The target is a TusE/DsrC/DsvC family sulfur relay protein from Polaribacter.

Target sequence: MIKIINQTKIHVNEEGYLTDFEEWNVRIGEYIAREHDIILTLSHWDIISWIQEQFKAKKSLSLRGIRRSGITSIKELYNLFPGGPLKISAKIAGVPKPTNCI

Starting binder sequence: MDYEKKYPKLAKYGGVGYSEEDGPYLLLRTENGVILPLSRKEKDPEEREKRKEKMKELIENIEDPEIREIYKKEFDKIFQ

The two are predicted to dock like this:
Amino acid sequence: MIKIINQTKIHVNEEGYLTDFEEWNVRIGEYIAREHDIILTLSHWDIISWIQEQFKAKKSLSLRGIRRSGITSIKELYNLFPGGPLKISAKIAGVPKPTNCI
Amino acid sequence: MDYEKKYPKLAKYGGVGYSEEDGPYLLLRTENGVILPLSRKEKDPEEREKRKEKMKELIENIEDPEIREIYKKEFDKIFQ
């Protein structure tokens, strides 16, 4: 499926997750965040960076992994990405939907 | 400043951000496409210095001279 963001074609699945990480850029991340009523701050970008590192290292994304990493608290994660913190943060980061859907 | 309209190629390298809580910050993609954020307000001083040094390296390797100069200028503003 093709989604058009700022006149740029990107490929997403039916749930809106990028299917090609190489198409991701900061503008795409900001656009997806705005679709979820999120204005990205440095705290968001720290988490997005960590998520992208996990993806490039071929590691799965989980709340347990975030807790063990010490990058943020679980409460802060929910405050920054309300409504589905792993799902929404992964979508904004341009990585696949997490298998542990919390 | 709206760097996106003046420098449309900036998005493939990253961006320049600002919020009331964080002040100005830089975003720059590493070679494997992972975003590296940097600001003065990073709470862990060891991580901030590590990111600062990595950011300097990435900036010097930017091939587009206009984009490289934007990042050099904004980097200096954050730490000056």

All structures and effects on binding described here are computed, and none has been tested by experiment.

The first candidate changes the binder by R29Y and I35Q, and is probably a far worse binder than the start. In strand 2, Y29 keeps arginine's contacts with target W24. In strand 3, isoleucine lies against target W24, V26, W45 and S49, whereas glutamine retains only a backbone hydrogen bond to S49, and the pose shifts. A polar amide probably suits this largely hydrophobic patch poorly. Neither change is kept.

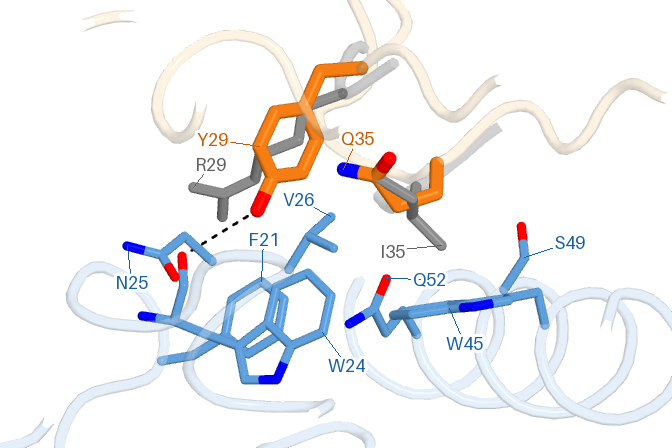
I35Q and R29Y near target W24, V26, W45 and S49, with old side chains gray, new ones orange and target residues blue. Here and below, any dashes link polar atoms that lie close in one sampled model; a bond that most other predictions lack is treated as absent in the text.

Next come D22A and Y25L, and predicted binding holds about level. These strand 2 changes remove hydrogen bonds to the backbone of target L42 and L40, respectively, and leucine only grazes target L42 and W45. Binder S19 and E21 now bond to the L42 backbone, which may compensate. The starting design stays.

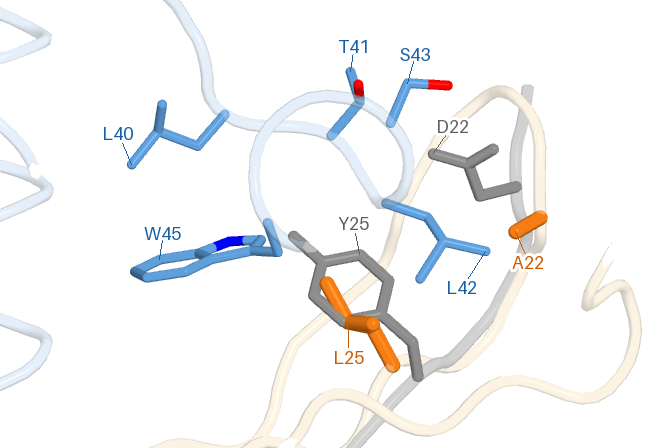
Y25L and D22A beside target L40, L42 and W45.

For the candidate with A11L, D22A and E42F, we'd expect binding on par with the best design so far. Leucine in helix 2 touches target R27, as alanine does. D22A gives up its contacts with target L42, while E42F removes a loop charge close to the like-charged target D46. Loss and relief may cancel, and the changes are set aside.

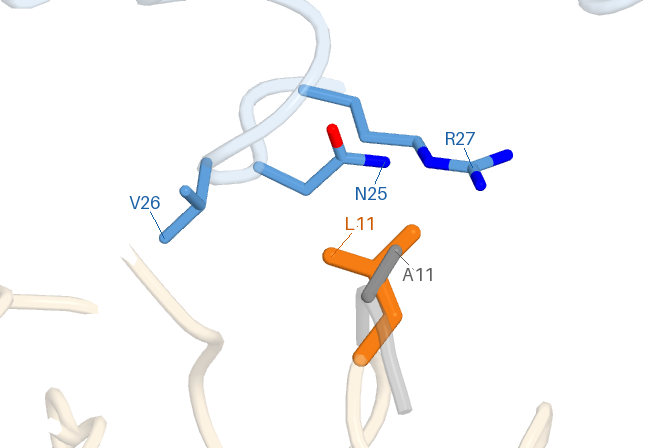
A11L beside target N25, V26 and R27.

Per the model, combining L27F, N32W and V34Q probably lowers affinity sharply. Originally, binder L27 in strand 2 rests against target V26 and W45, loop residue N32 meets target K56, and V34 in strand 3 lies along target Q52, E53 and K56. The candidate cannot be placed reliably, so there are no new contacts to interpret, and it is dropped.

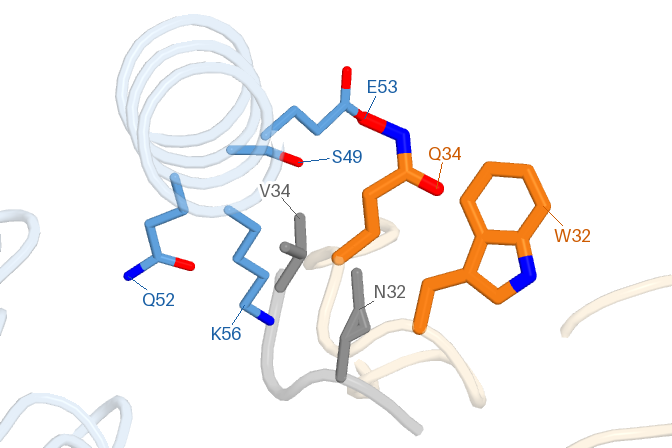
V34Q and N32W with target Q52, E53 and K56.

K9L, G15I and F79Y together probably make a worse binder. Helical positions 9 and 79 have no consistent target contact before or after. Isoleucine at loop position 15 presses against target V26, which glycine only skims, but binder L27 and I35 lose that same valine. The new bulk may displace existing packing, and the candidate is discarded.

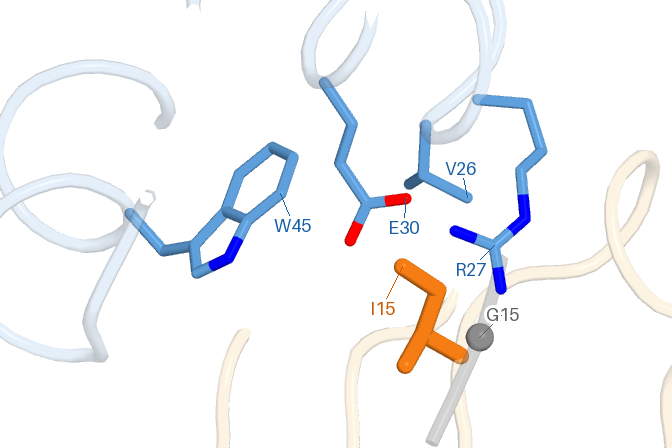
G15I near target V26, R27 and W45.

With L27F and R51M, predicted binding worsens greatly. Methionine cannot form the salt bridge from binder R51, in helix 3, to target D46, and phenylalanine puts a ring where leucine meets target V26 and W45. Both rejected L27F candidates lack a dependable pose, suggesting that the ring fits badly, though neither isolates it.

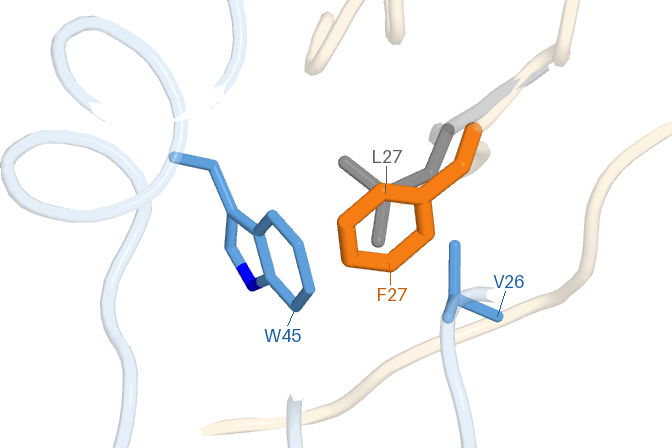
L27F beside target V26 and W45.

For V34R with I35L, we'd expect far weaker binding than the best design so far offers. The pose shifts, and arginine meets target S49 in place of Q52, E53 and K56. Leucine loses target V26 and the backbone hydrogen bond to Q52, while binder R29 leaves target W24 and approaches the like-charged K56. Staying hydrophobic at 35 apparently cannot secure strand 3 in this pairing, which is dropped.

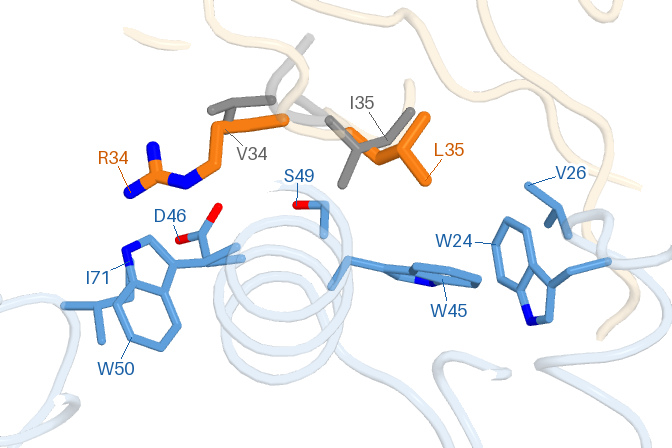
I35L and V34R near target W24, V26, W45 and S49, with the old binder laid onto the new pose.

The model suggests that N32G with I35P lowers affinity. Glycine trades asparagine's packing against target K56 for a backbone hydrogen bond. Proline still touches target W24, W45 and S49, but loses V26 and the hydrogen bond to Q52, plausibly because it is compact and has no backbone NH to donate. The start remains ahead.

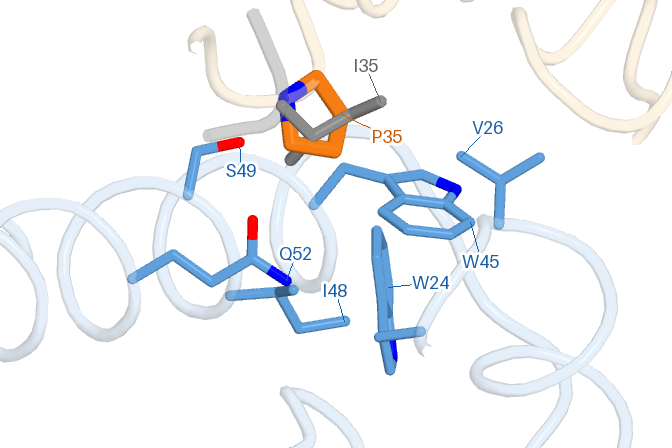
I35P among target W24, V26, W45, S49 and Q52.

A11N, P37L and R51H probably yield a far worse binder. Asparagine only brushes target N25 and R27. Leucine in strand 3 loses proline's contacts with target W45 and S49, and histidine loses the salt bridge to target D46. The pose shifts, perhaps because these supports go at once, and none of the changes is retained.

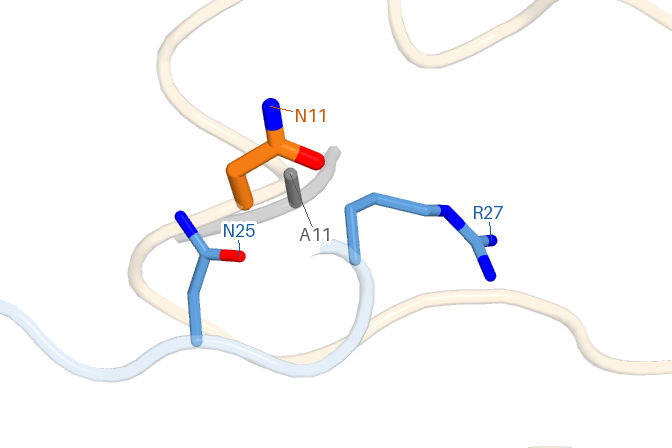
A11N next to target N25 and R27.

The next pair is Y25E and L27Q, and modeled binding falls steeply. The original tyrosine and leucine both cover target W45, along with L42 and V26, respectively. The candidate has no trustworthy placement and is discarded. Burying a charge and an amide against this nonpolar surface would probably be costly.

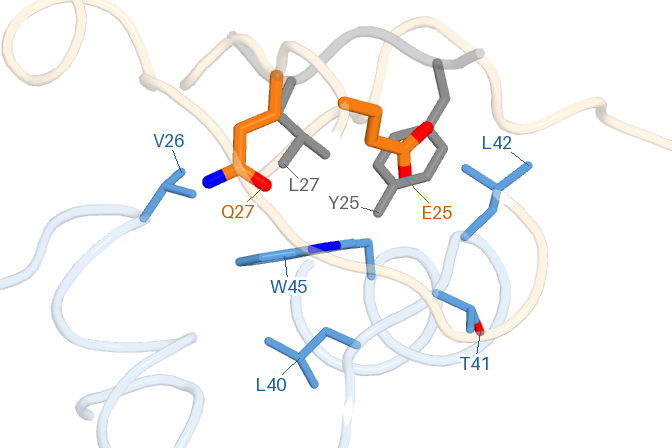
Y25E and L27Q near target V26, L42 and W45, with the variant laid onto the earlier design's pose.

For E4Y with I35Y, we'd expect much weaker binding. In helix 1, Y4 still touches target R27 but forfeits glutamate's salt bridge to it. Y35 keeps target W24 and V26 yet loses packing against W45 and S49, and binder R29 exchanges target W24 for a salt bridge to target E22. The ring at 35 may be too large to sit as isoleucine does. The start is retained.

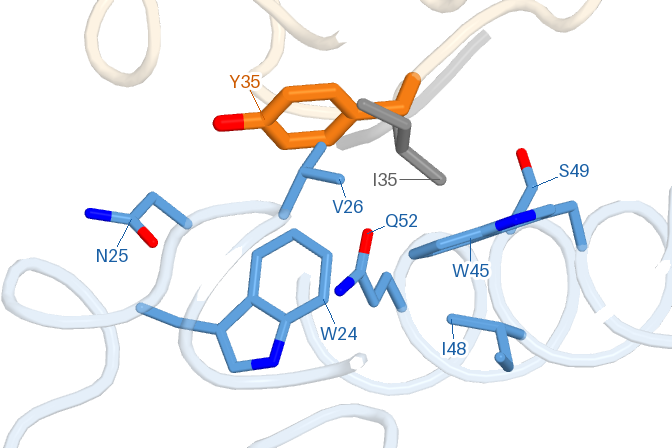
I35Y among target W24, V26, W45 and S49.

According to the model, A11E, G17N and V34T together probably boost affinity. E11 keeps contact with target R27 and adds a hydrogen bond to target N6, while N17 in strand 1 lightly touches target E30 and W45. Threonine, shaped much like valine, preserves packing along target Q52, E53 and K56 and adds a hydrogen bond to E53. Polar groups seem to suit these polar surroundings, although no single change can be credited. This becomes the best design so far, and subsequent changes build on it.

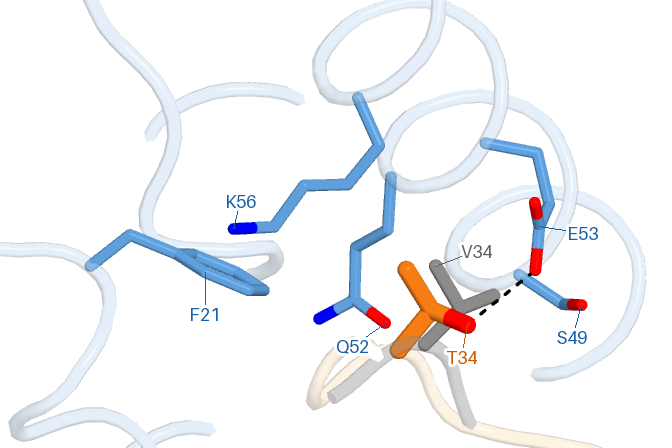
V34T beside target Q52, E53 and K56.

E4G with I35A is probably a far worse binder than this new design. Glycine abandons target R27, salt bridge included. Alanine keeps the backbone hydrogen bonds to target S49 and Q52 and touches W24 and W45, but loses packing against V26 and S49. Preserving the backbone bonds seems insufficient when these side chains are trimmed, and both changes are rejected.

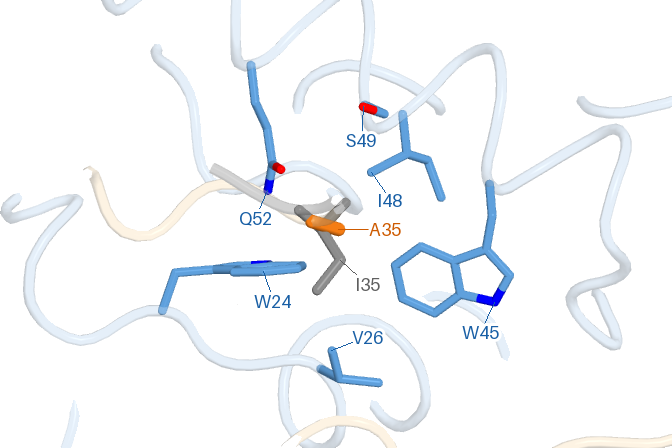
I35A among target W24, V26, W45, S49 and Q52.

When L27Y is paired with S39N, predicted binding worsens greatly. Loop residue S39 has only a glancing contact with target L42 to lose, so suspicion falls on replacing the leucine against target V26 and W45. As with phenylalanine there, no convincing pose emerges, and the pair is dropped.

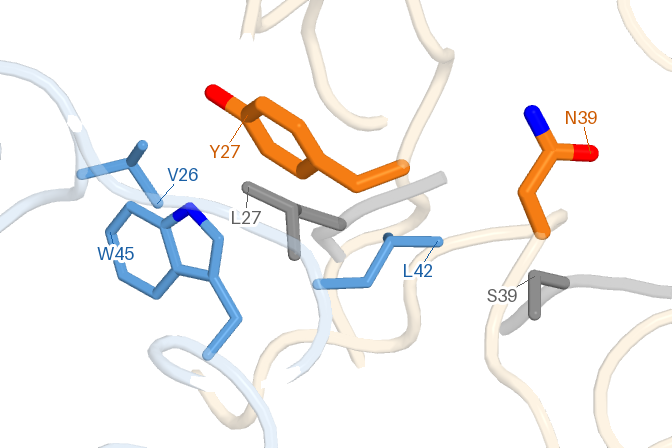
L27Y and S39N near target V26, L42 and W45.

For L27K with L36M, we'd expect binding far below that of the best design so far. Lysine still touches target V26 and W45, but brings a charge to a hydrophobic site, a likely penalty. Methionine in strand 3, like leucine, skims target S49, and now E53 too. Binder E11, R29 and T34 lose hydrogen bonds, and the candidate is not kept.

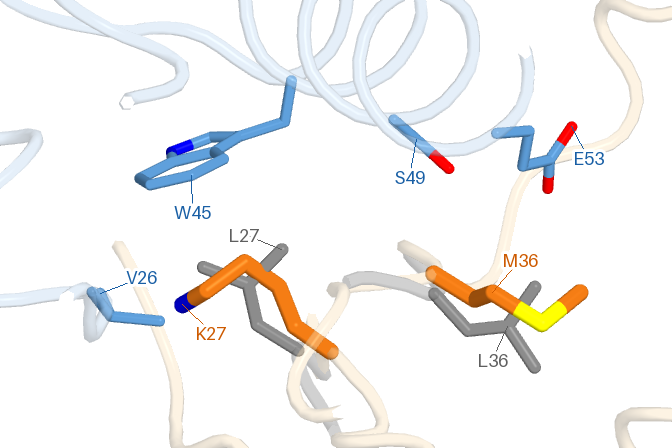
L27K and L36M near target V26, W45, S49 and E53.

Per the model, G14M with Y25I probably lowers affinity. Methionine extends from a loop to target N25 and V26, which glycine hardly reaches, but binder E11 loses target N6 and R27. Isoleucine keeps target L42 and lets go of W45. Since the earlier Y25L candidate tolerates weak W45 contact, disturbance around position 14 may share the blame. Neither change is carried forward.

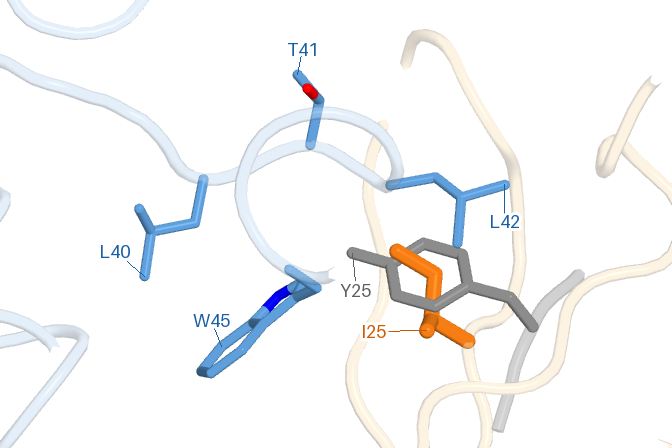
Y25I beside target L40, L42 and W45.

L27M, R29P and R51P probably give a far worse binder. Methionine preserves contact with target V26 and W45, but the prolines remove the hydrogen bond to the backbone of target W24 and the salt bridge to target D46. They may also distort strand 2 and helix 3, so this discarded candidate says little about methionine itself.

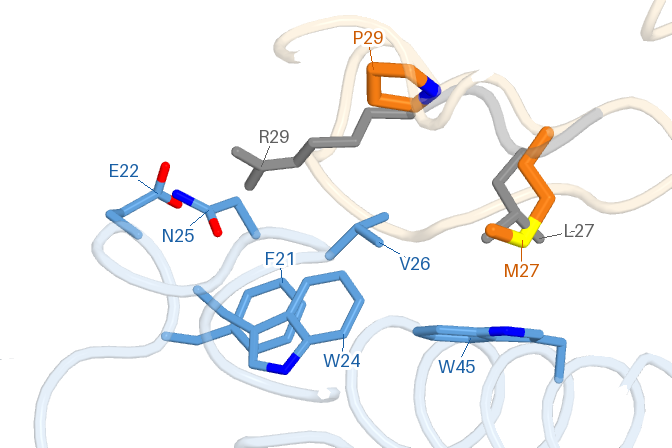
L27M and R29P near target W24, V26 and W45.

With M1S and I78L, predicted binding improves. Neither position, at the N-terminus and in helix 4, holds a contact with the target before or after. Elsewhere, binder G14 and N17 gain hydrogen bonds to target R27, and binder Y25 regains one to the backbone of target L40, while E11 and T34 lose theirs to target N6 and E53. Any effect is presumably indirect, and the contacts do not reveal its cause. Both changes are kept.

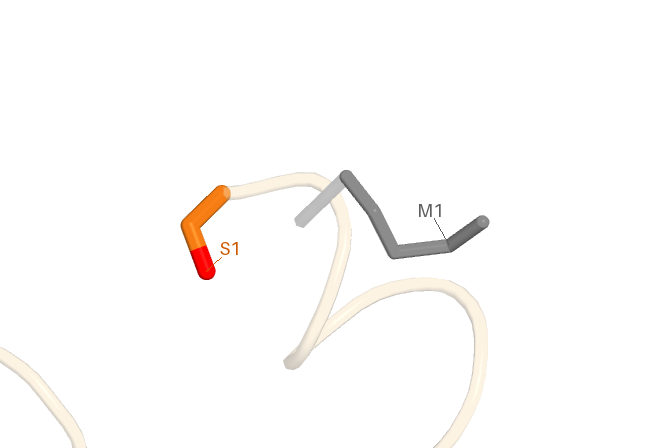
M1S with the old binder laid onto the new pose and no target residue close enough to draw.

The best design overall therefore carries M1S, A11E, G17N, V34T and I78L. It has a confidently modeled interface and is predicted to bind far better than the start.

Final binder sequence: SDYEKKYPKLEKYGGVNYSEEDGPYLLLRTENGTILPLSRKEKDPEEREKRKEKMKELIENIEDPEIREIYKKEFDKLFQ

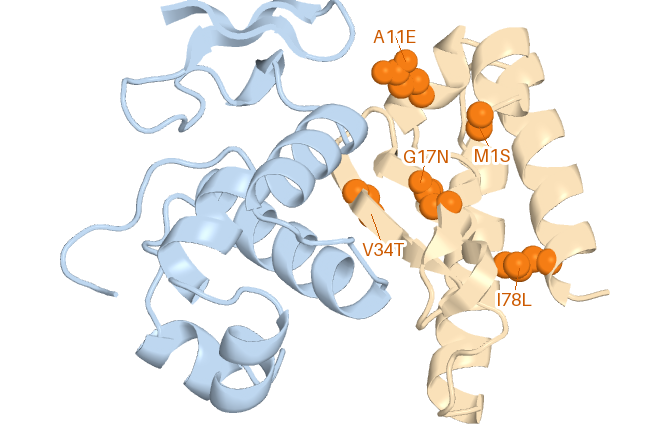
The whole final complex, with the target pale blue, the binder pale orange and side chains that differ from the start as orange spheres.

The predictions favor a hydrophobic center over target W24, V26, L42 and W45, supplied by binder Y25, L27, I35 and P37. Medium-sized aliphatic side chains look best at 27 and 35: every candidate replacing that leucine or isoleucine fares worse, although each also carries other changes. Tyrosine at 25 offers both packing and hydrogen bonding, yet leucine is tolerated there alongside D22A.

Around this center, the predictions favor polar partners. Binder E4, E11, N17 and the backbone of G14 gather around target R27, binder R29 bonds to the backbone of target W24, and binder R51 pairs with target D46. Binder D22 bonds to the backbone of target L42 but appears replaceable. Threonine at 34 belongs to a favorable combination, though its contacts do not persist in the final model. The changes to avoid, on these estimates, are aromatic rings or polar and charged groups at 27 and 35, added bulk at glycines 14 and 15, and combinations that sacrifice the salt bridges to target R27 or D46.